# Mutating a minibinder against the protease Prp

The target was the ribosomal processing cysteine protease Prp from Pectinatus.

Target sequence: MIKITVIRNSAEKVMGLLIKGHSGTGAYGSDIVCAAVSALAQSVILSLTEHVKSKTDFDIRPGYLYLTLQDQPTEITEAVFSVALLGFREIKRNNPKNVTISNSRG

Starting binder sequence: GSSSFEAFIAFLRRLLRRVEEAIKEAEENGLSEEVIEYYKAAAKFLKEMLKAAKEPRDEESLEEAFRKILRDFAKKLSKN

Structure prediction before any mutation:
């Protein structure tokens, strides 16, 4: 079971992600769901830190990924998360028993 | 295996289609040029991933190619 929690503020803008139940390596070759989730999470981290240069906190361990913006969301951080969410929704659509996506207020 | 790999390629194709739809919606809703350019770069990144996945290679080599393409994607965006 992979649990993806989208952390939003009161204006419904994405503040971060919490992902539980995938390995920190994500590299089990036969586990396409873990590989896809890891790829999307890595793309978010790289886009925020190297492209947007947003102040972002991470806590990444085997089976656990937590990231949060330290500044207010912007139109571009929303776009970065939007691509990842499109991917997470496609993964859930094909794996409904193994993936959950929920929202929380952060 | 090869069936997991094919499923990953199918996922990339479907995600690319959804990102291309997002580009159209962003243009129709008047989102900023910065956002539209990010979505277009994401679509290009996914196309590069699909091209790399079509080349003969083992799974470890594909993971290395994926990481390189991700880093190049982030680098190209920061130059703009």
């Amino acid at each position: 079971m992979i649990k993806i929690t989208v952390i939003r503020n009161s204006a419904e803008k994405v503040m971060g992600l919490l992902i539980k139940g995938h390995s920190g390596t994500g590299a089990y070759g036969s586990d396409i769901v873990c590989a896809a989730v890891s790829a999307l999470a890595q793309s978010v981290i790289l886009s925020l830190t190297e492209h947007v240069k947003s102040k972002t906190d991470f806590d990444i361990r085997p089976g656990y990924l937590y990231l949060t913006l330290q500044d207010q969301p912007t139109e571009i951080t929303e776009a970065v998360f939007s691509v990842a969410l499109l991917g997470f929704r496609e993964i859930k659509r094909n794996n409904p028993k193994n993936v959950t996506i929920s929202n929380s207020r952060g | 295996g090869s069936s997991s790999f094919e499923a990953f390629i199918a996922f990339l194709r479907r995600l690319l289609r959804r990102v291309e739809e997002a580009i159209k919606e962003a243009e129709e809703n008047g989102l900023s040029e910065e956002v539209i350019e990010y979505y277009k770069a994401a679509a290009k990144f996914l196309k590069e991933m699909l091209k790399a996945a079509k080349e003969p290679r083992d799974e470890e080599s594909l993971e290395e190619a994926f990481r390189k393409i991700l880093r190049d994607f982030a680098k190209k965006l920061s130059k703009n």

Every structure and binding outcome here was predicted by computation, and none was measured.

## Trial 1: A7R, A10R, Y38F

The starting binder, the first reference, received A7R, A10R and Y38F. Neither alanine had a steady target contact, while Y38 in helix 2 hydrogen-bonded to target S47 and lay against I76, A79, V80 and V83. Predicted affinity fell relative to the reference. The variant could not be placed reliably on the target, leaving the cause unclear, and was dropped.

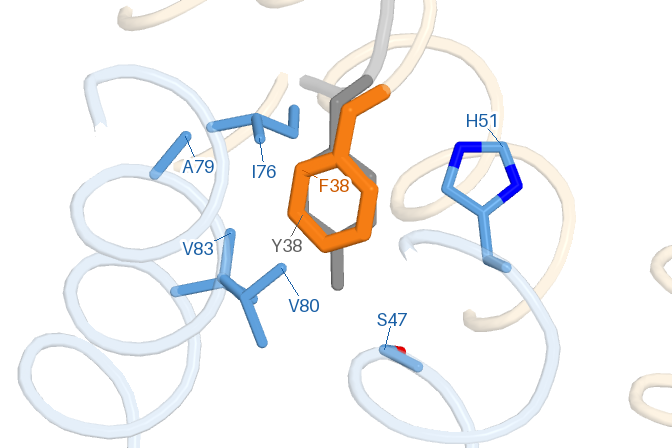
Y38F, with the old side chain gray, the new one orange, and target residues including S47, I76 and V83 blue. Throughout, dashed lines are the polar contacts of just the one model drawn; the text goes by what most predictions agree on, which may be fewer bonds.

## Trial 2: F8T, L31K, Y38F

Y38F was next combined with F8T and L31K. F8 in helix 1 had rested on target I32 and A36, and loop residue L31 had grazed target E75. Next to the reference, this variant was predicted to bind worse. Again no dependable complex emerged to explain why, and the reference stood.

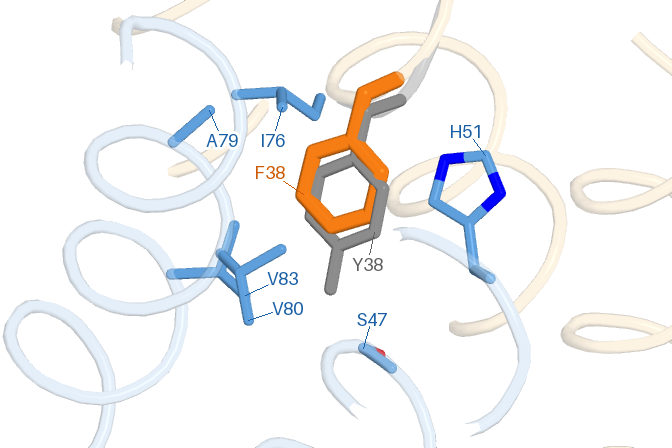
Y38F beside target S47, A79, V80 and V83.

## Trial 3: F11A, Y39F, L62A

F11A shortened a helix 1 residue touching target A36, G87, E90 and I91. Y39F removed a hydroxyl bonded to target S82, and L62A trimmed a helix 3 residue with no steady contact. The set was strongly favorable for predicted binding and became the reference.

A11 met target E90, I91 and N94, F39 stayed on target A79 and V83, and A62 reached target I32. Less bulk may have let the helices settle closer, though no mutation was tested alone.

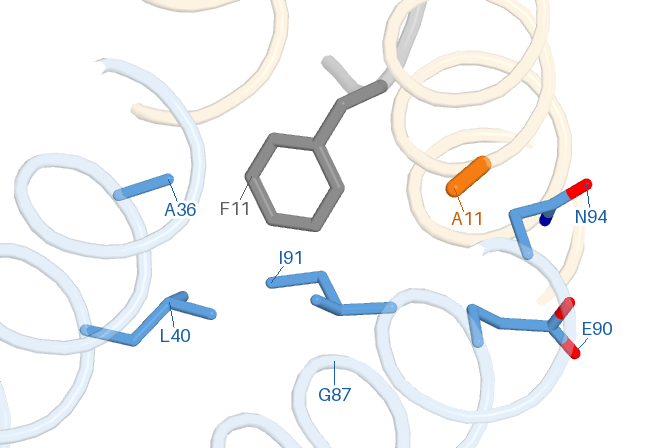
F11A among target A36, E90, I91 and N94.

## Trial 4: E59K, L70M, L77I

E59K reversed a loop charge beside target D31. In helix 3, L70M replaced a leucine on target Q42, S43 and L46, and L77I one on target S47 and H51. Modelled binding deteriorated sharply, and the set was discarded.

K59 moved to target Y28, I77 kept its partners, and M70 touched only target A39. Losing the packing of L70 may have outweighed any relief of charge repulsion.

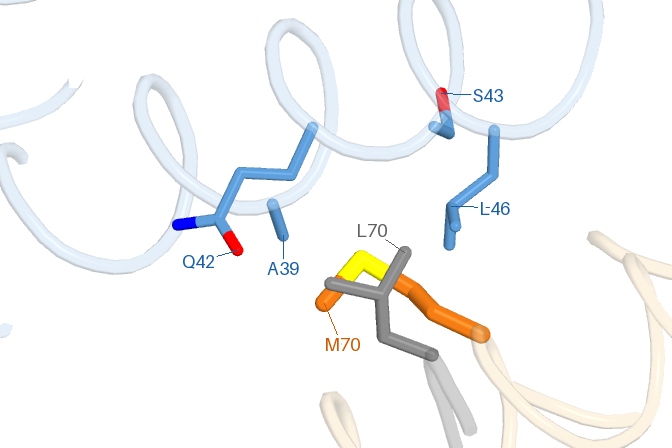
L70M near target A39, Q42, S43 and L46.

## Trial 5: F8T, V35I, E63Q

F8T removed a ring from target I32, V33, A36 and I91. V35I enlarged a helix 2 residue on target E75, I76 and A79, and E63Q neutralized a helix 3 residue skimming target A35. With these, the binder was predicted to hold the target more firmly, and it became the reference.

T8 retained only target I32, I35 kept the valine's partners, and Q63 settled against target A35. Binder L15 and F66 gained target L40 and A39, respectively, suggesting a closer overall fit.

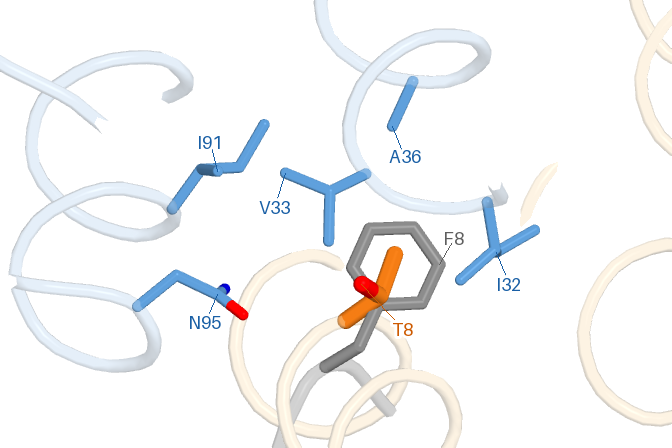
F8T beside target I32, V33, A36 and I91.

## Trial 6: L15A, R18Q, F39Y

In helix 1, L15A shrank a leucine on target L40, L86 and G87, and R18Q replaced an arginine salt-bridged to target E90. F39Y restored a hydroxyl near target A79 and V83. The computed binding was neither tighter nor looser, so the reference stayed.

A15 made only glancing contact, Q18 hydrogen-bonded to target E90, and Y39 packed as before. The hydrogen bond may have partly replaced the salt bridge.

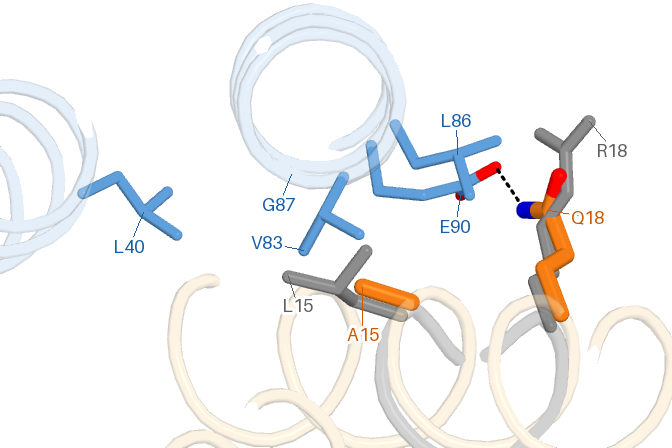
L15A and R18Q facing target L40, L86, G87 and E90.

## Trial 7: R14K, F39Y, F73Y

F39Y was joined by R14K, at another salt bridge to target E90, and F73Y, at a helix 3 ring on target S43. Predicted affinity stayed about level, and nothing was carried forward.

K14 preserved the salt bridge. Y73 hydrogen-bonded to target S47 while binder Y38 lost its bond to that serine, plausibly an even trade.

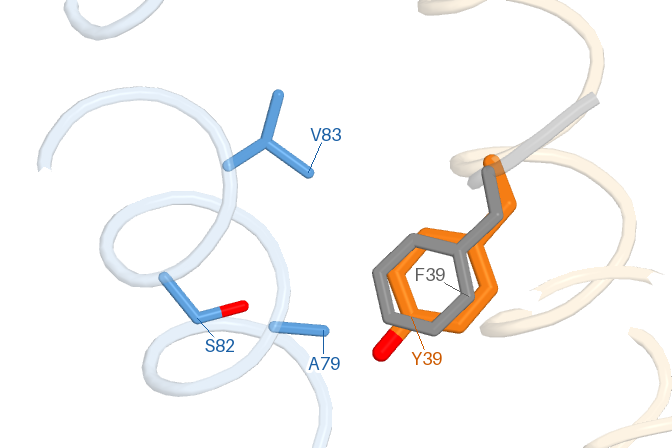
F39Y near target A79, S82 and V83.

## Trial 8: R14I, F66M, L70A

R14I removed a charge paired with target E90. In helix 3, F66M replaced a ring spanning target I32, A35, A36 and A39, and L70A cut back a leucine on target A39, Q42, S43 and L46. Next to the reference, the variant was predicted to bind far worse and was rejected.

I14 formed no salt bridge, M66 kept only target I32 and A35, and A70 only target S43. Thinner packing along this target helix probably contributed.

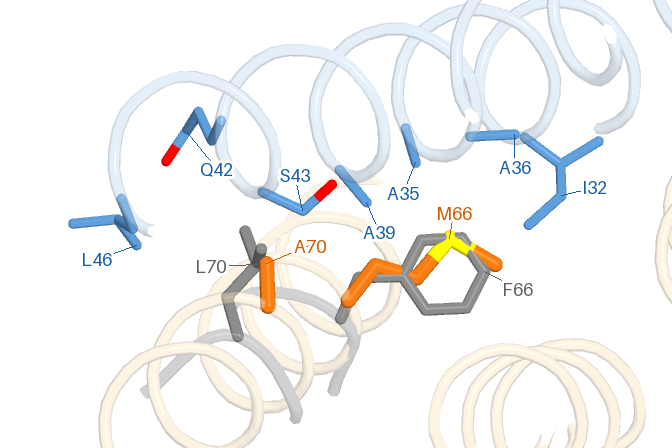
F66M and L70A along target I32, A35, A39, S43 and L46.

## Trial 9: S4Q, T8Y, A74H

S4Q, T8Y and A74H each enlarged a small residue. S4 had brushed target I32, V33 and N95, T8 had touched target I32, and A74 had sat on target L46. The combination was highly unfavorable for predicted binding and was not kept. Crowding was conceivable, but there was no trustworthy binding geometry to confirm it.

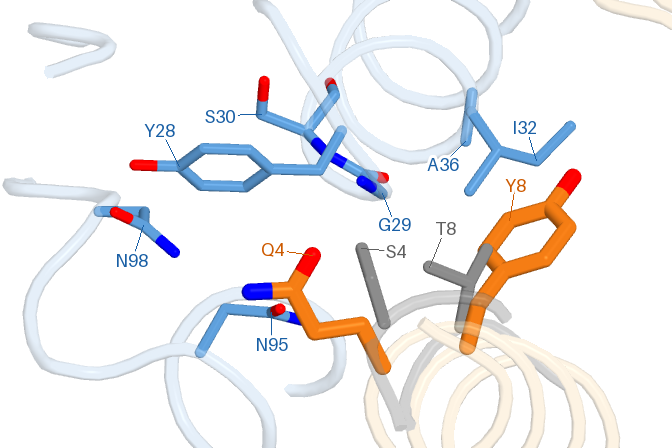
S4Q and T8Y near target G29, I32, A36 and N95.

## Trial 10: L15Y, R18L, Q63F

L15Y introduced a ring by target L40, L86 and G87, R18L removed a charge paired with target E90, and Q63F enlarged a residue on target A35. Modelled binding persisted essentially unchanged, and so did the reference.

Y15 hydrogen-bonded to the backbone of target V83, L18 lay on target L86 and E90, and F63 spread to target S23, G24, C34 and S38. Binder V19 and A42 left target V83, so gains and losses may have cancelled.

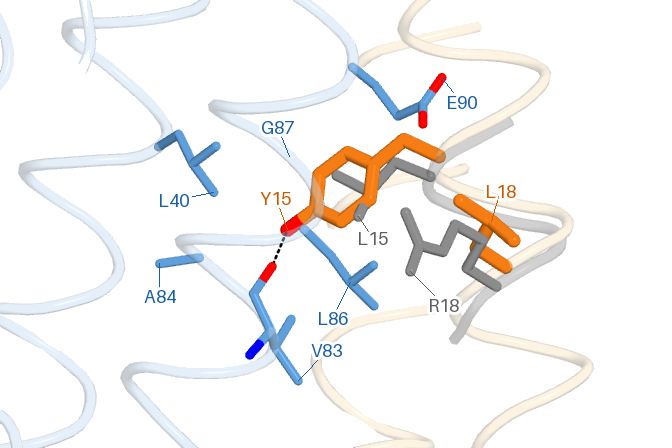
L15Y and R18L beside target L40, V83, L86 and E90.

## Trial 11: L15K, E59G, L77I

L15K put a charge where leucine had met target L40, L86 and G87. E59G removed a side chain from target Y28 and D31, and L77I reshaped one on target S47 and H51. The resulting binder held the target much less firmly in the prediction and was set aside.

K15 bonded to the backbone of target V83 but lost L40, G59 had no steady contact, and I77 added target L46. Partly burying a charge on a nonpolar patch was one likely cost.

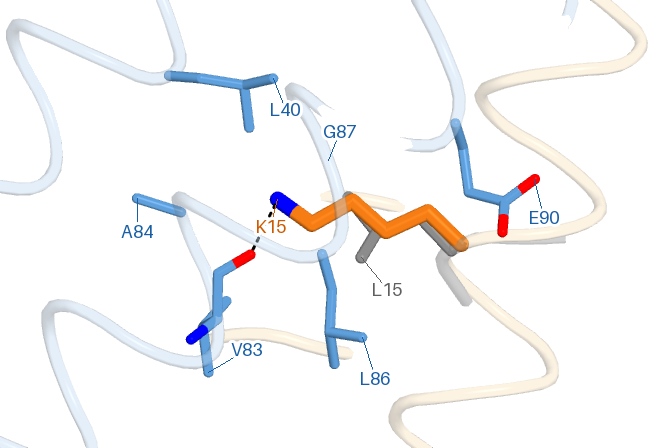
L15K among target L40, V83, L86 and G87.

## Trial 12: A11D, Y38Q, E59D

A11D placed an acid where alanine had touched target E90 and I91. Y38Q took the ring off target S47, A79 and V80, and E59D shortened a residue by target Y28 and D31. These were predicted to make a far looser binder, and the reference remained.

No reliable placement was found. Repulsion from target E90 and lost aromatic packing were therefore only chemical guesses.

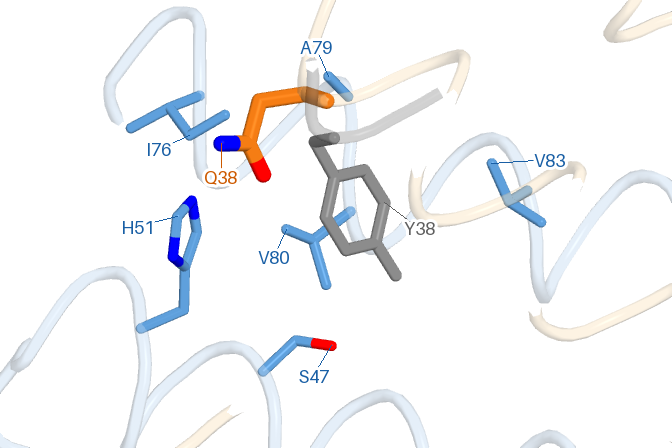
Y38Q, overlaid on the reference pose, near target S47, A79 and V80.

## Trial 13: A10V, F45L, L70I

A10V enlarged a residue grazing target N94, F45L removed a helix 2 ring from target A39 and S43, and L70I altered the leucine on target A39, Q42, S43 and L46. Predicted affinity fell steeply, and the mutations were dropped.

V10 remained peripheral, L45 only skimmed target S43, and I70 lost target L46. This patch appeared to need a particular shape as well as hydrophobicity.

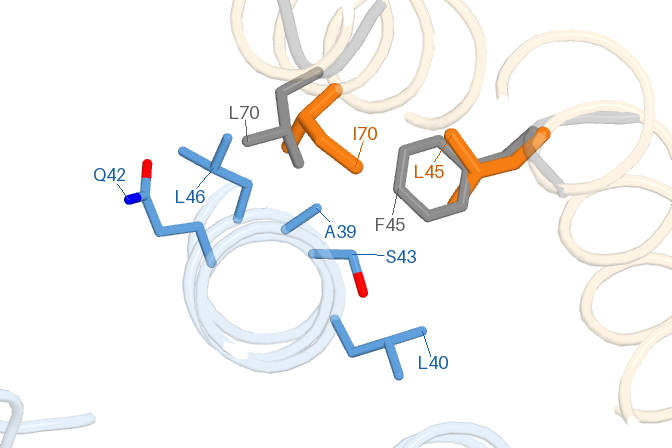
L70I and F45L against target A39, Q42, S43 and L46.

## Trial 14: A10G, A11Y, L15K

Helix 1 received A10G, A11Y and L15K. A10 had lain near target N94, A11 on target E90 and I91, and L15 on target L40, L86 and G87. Next to the reference, the variant was computed to bind far worse and was discarded.

The binder shifted, leaving all three positions without steady contact and moving its F5 from target I32 to E78 and A79. The original fit probably could not accommodate the added bulk and charge.

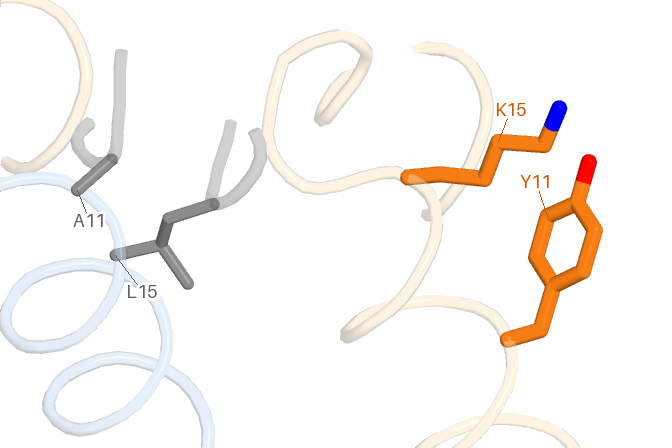
L15K and A11Y, with the old binder overlaid on the new pose and no target residue close enough to draw.

## Trial 15: F5Y, R18V, Y38L

F5Y added a hydroxyl beside target I32, R18V replaced the arginine on target L86 and E90, and Y38L replaced the ring on target S47, A79 and V80. The set was very unfavorable for modelled binding and was not adopted.

Y5 kept its contact, V18 scarcely reached target L86, and L38 touched only target H51 and V80. Since other variants had tolerated losing R18, the missing ring was the likelier cause.

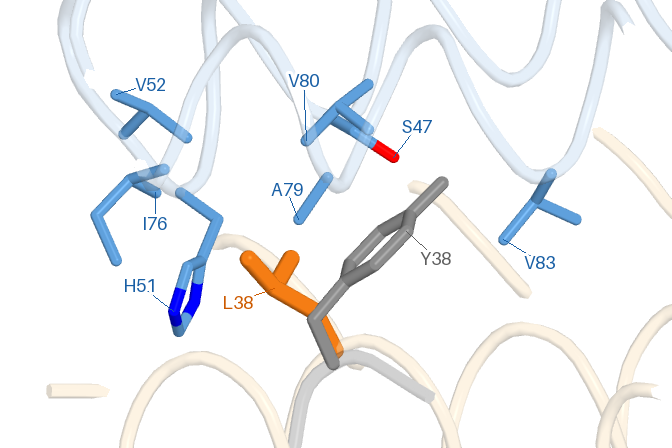
Y38L near target S47, H51, A79 and V80.

## Trial 16: I35Q, F73L, L77N

I35Q, F73L and L77N changed three nonpolar contacts: I35 on target E75, I76 and A79, F73 on target S43, and L77 on target S47 and H51. Predicted binding deteriorated greatly, leaving the reference in place.

Q35 kept only target E75, L73 moved to target A39 and Q42, and N77 hydrogen-bonded to target Q42. Binder Y38 also left target S47, suggesting that weaker hydrophobic anchoring let the binder slide.

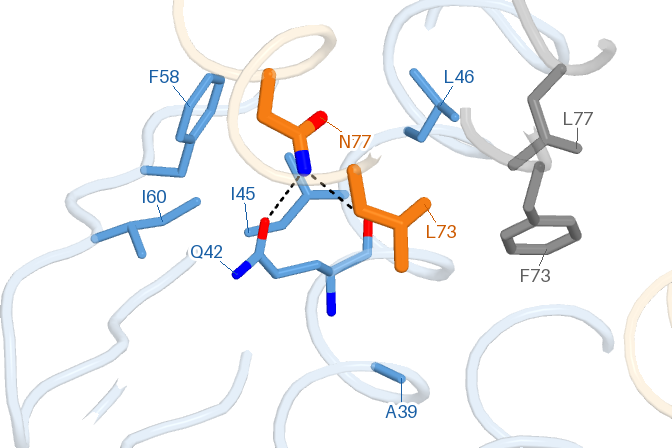
L77N and F73L, with the old binder overlaid on the new pose, near target A39, Q42, I45 and I60.

## Trial 17: L31K, Y38F, S78R

L31K changed a loop residue lacking steady contact, Y38F removed the hydroxyl bonded to target S47, and S78R lengthened a helix 3 residue just reaching target E50. With these, the binder was expected to hold the target more firmly, and it became the reference.

K31 and R78 formed salt bridges with target E75 and E50, respectively, while F38 covered target S47, I76, A79, V80 and V83. Together these may have outweighed the lost hydrogen bond. L31K and Y38F had also appeared in the unfavorable trial 2, so the surrounding sequence evidently mattered.

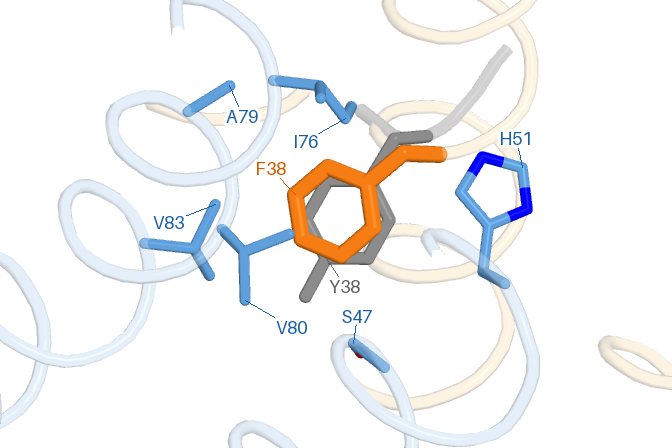
Y38F among target S47, I76, A79, V80 and V83.

## The final design

Trial 17 gave the best design, predicted to bind far better than the start. It carried F8T, F11A, L31K, V35I, Y38F, Y39F, L62A, E63Q and S78R.

Final sequence: GSSSFEATIAALRRLLRRVEEAIKEAEENGKSEEIIEFFKAAAKFLKEMLKAAKEPRDEESAQEAFRKILRDFAKKLRKN

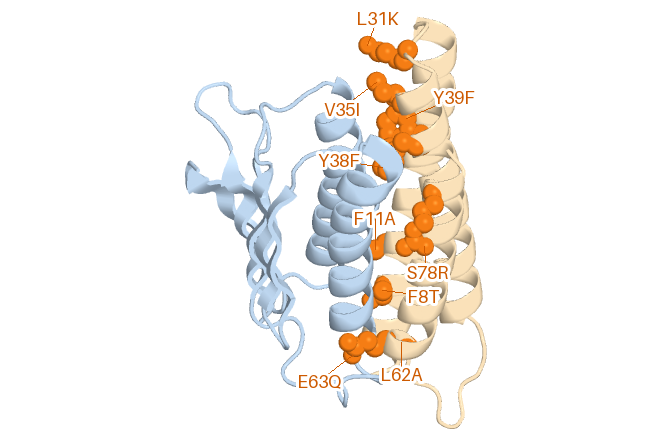
The final complex, with the target pale blue, the binder pale orange and the changed side chains as orange spheres.

## What the target wanted from a binder

The predictions favored a hydrophobic core, with binder F45, F66 and L70 along the target helix from I32 to L46, and binder L77 by target H51. An aromatic ring at binder position 38, supported by I35 and a ring at 39, covered target I76 to V83. Small residues were favored at binder positions 8, 11 and 62. Around the rim, positive side chains at 31, 78 and 14 complemented target E75, E50 and E90, whereas the charge at binder position 18 was dispensable.

The predictions disfavored variants that replaced binder L70, L77 or E59, removed the ring at 38, put lysine at 15, or put tyrosine or aspartate at 11. Because mutations always came in groups, each preference remained an inference, best supported where several trials agreed.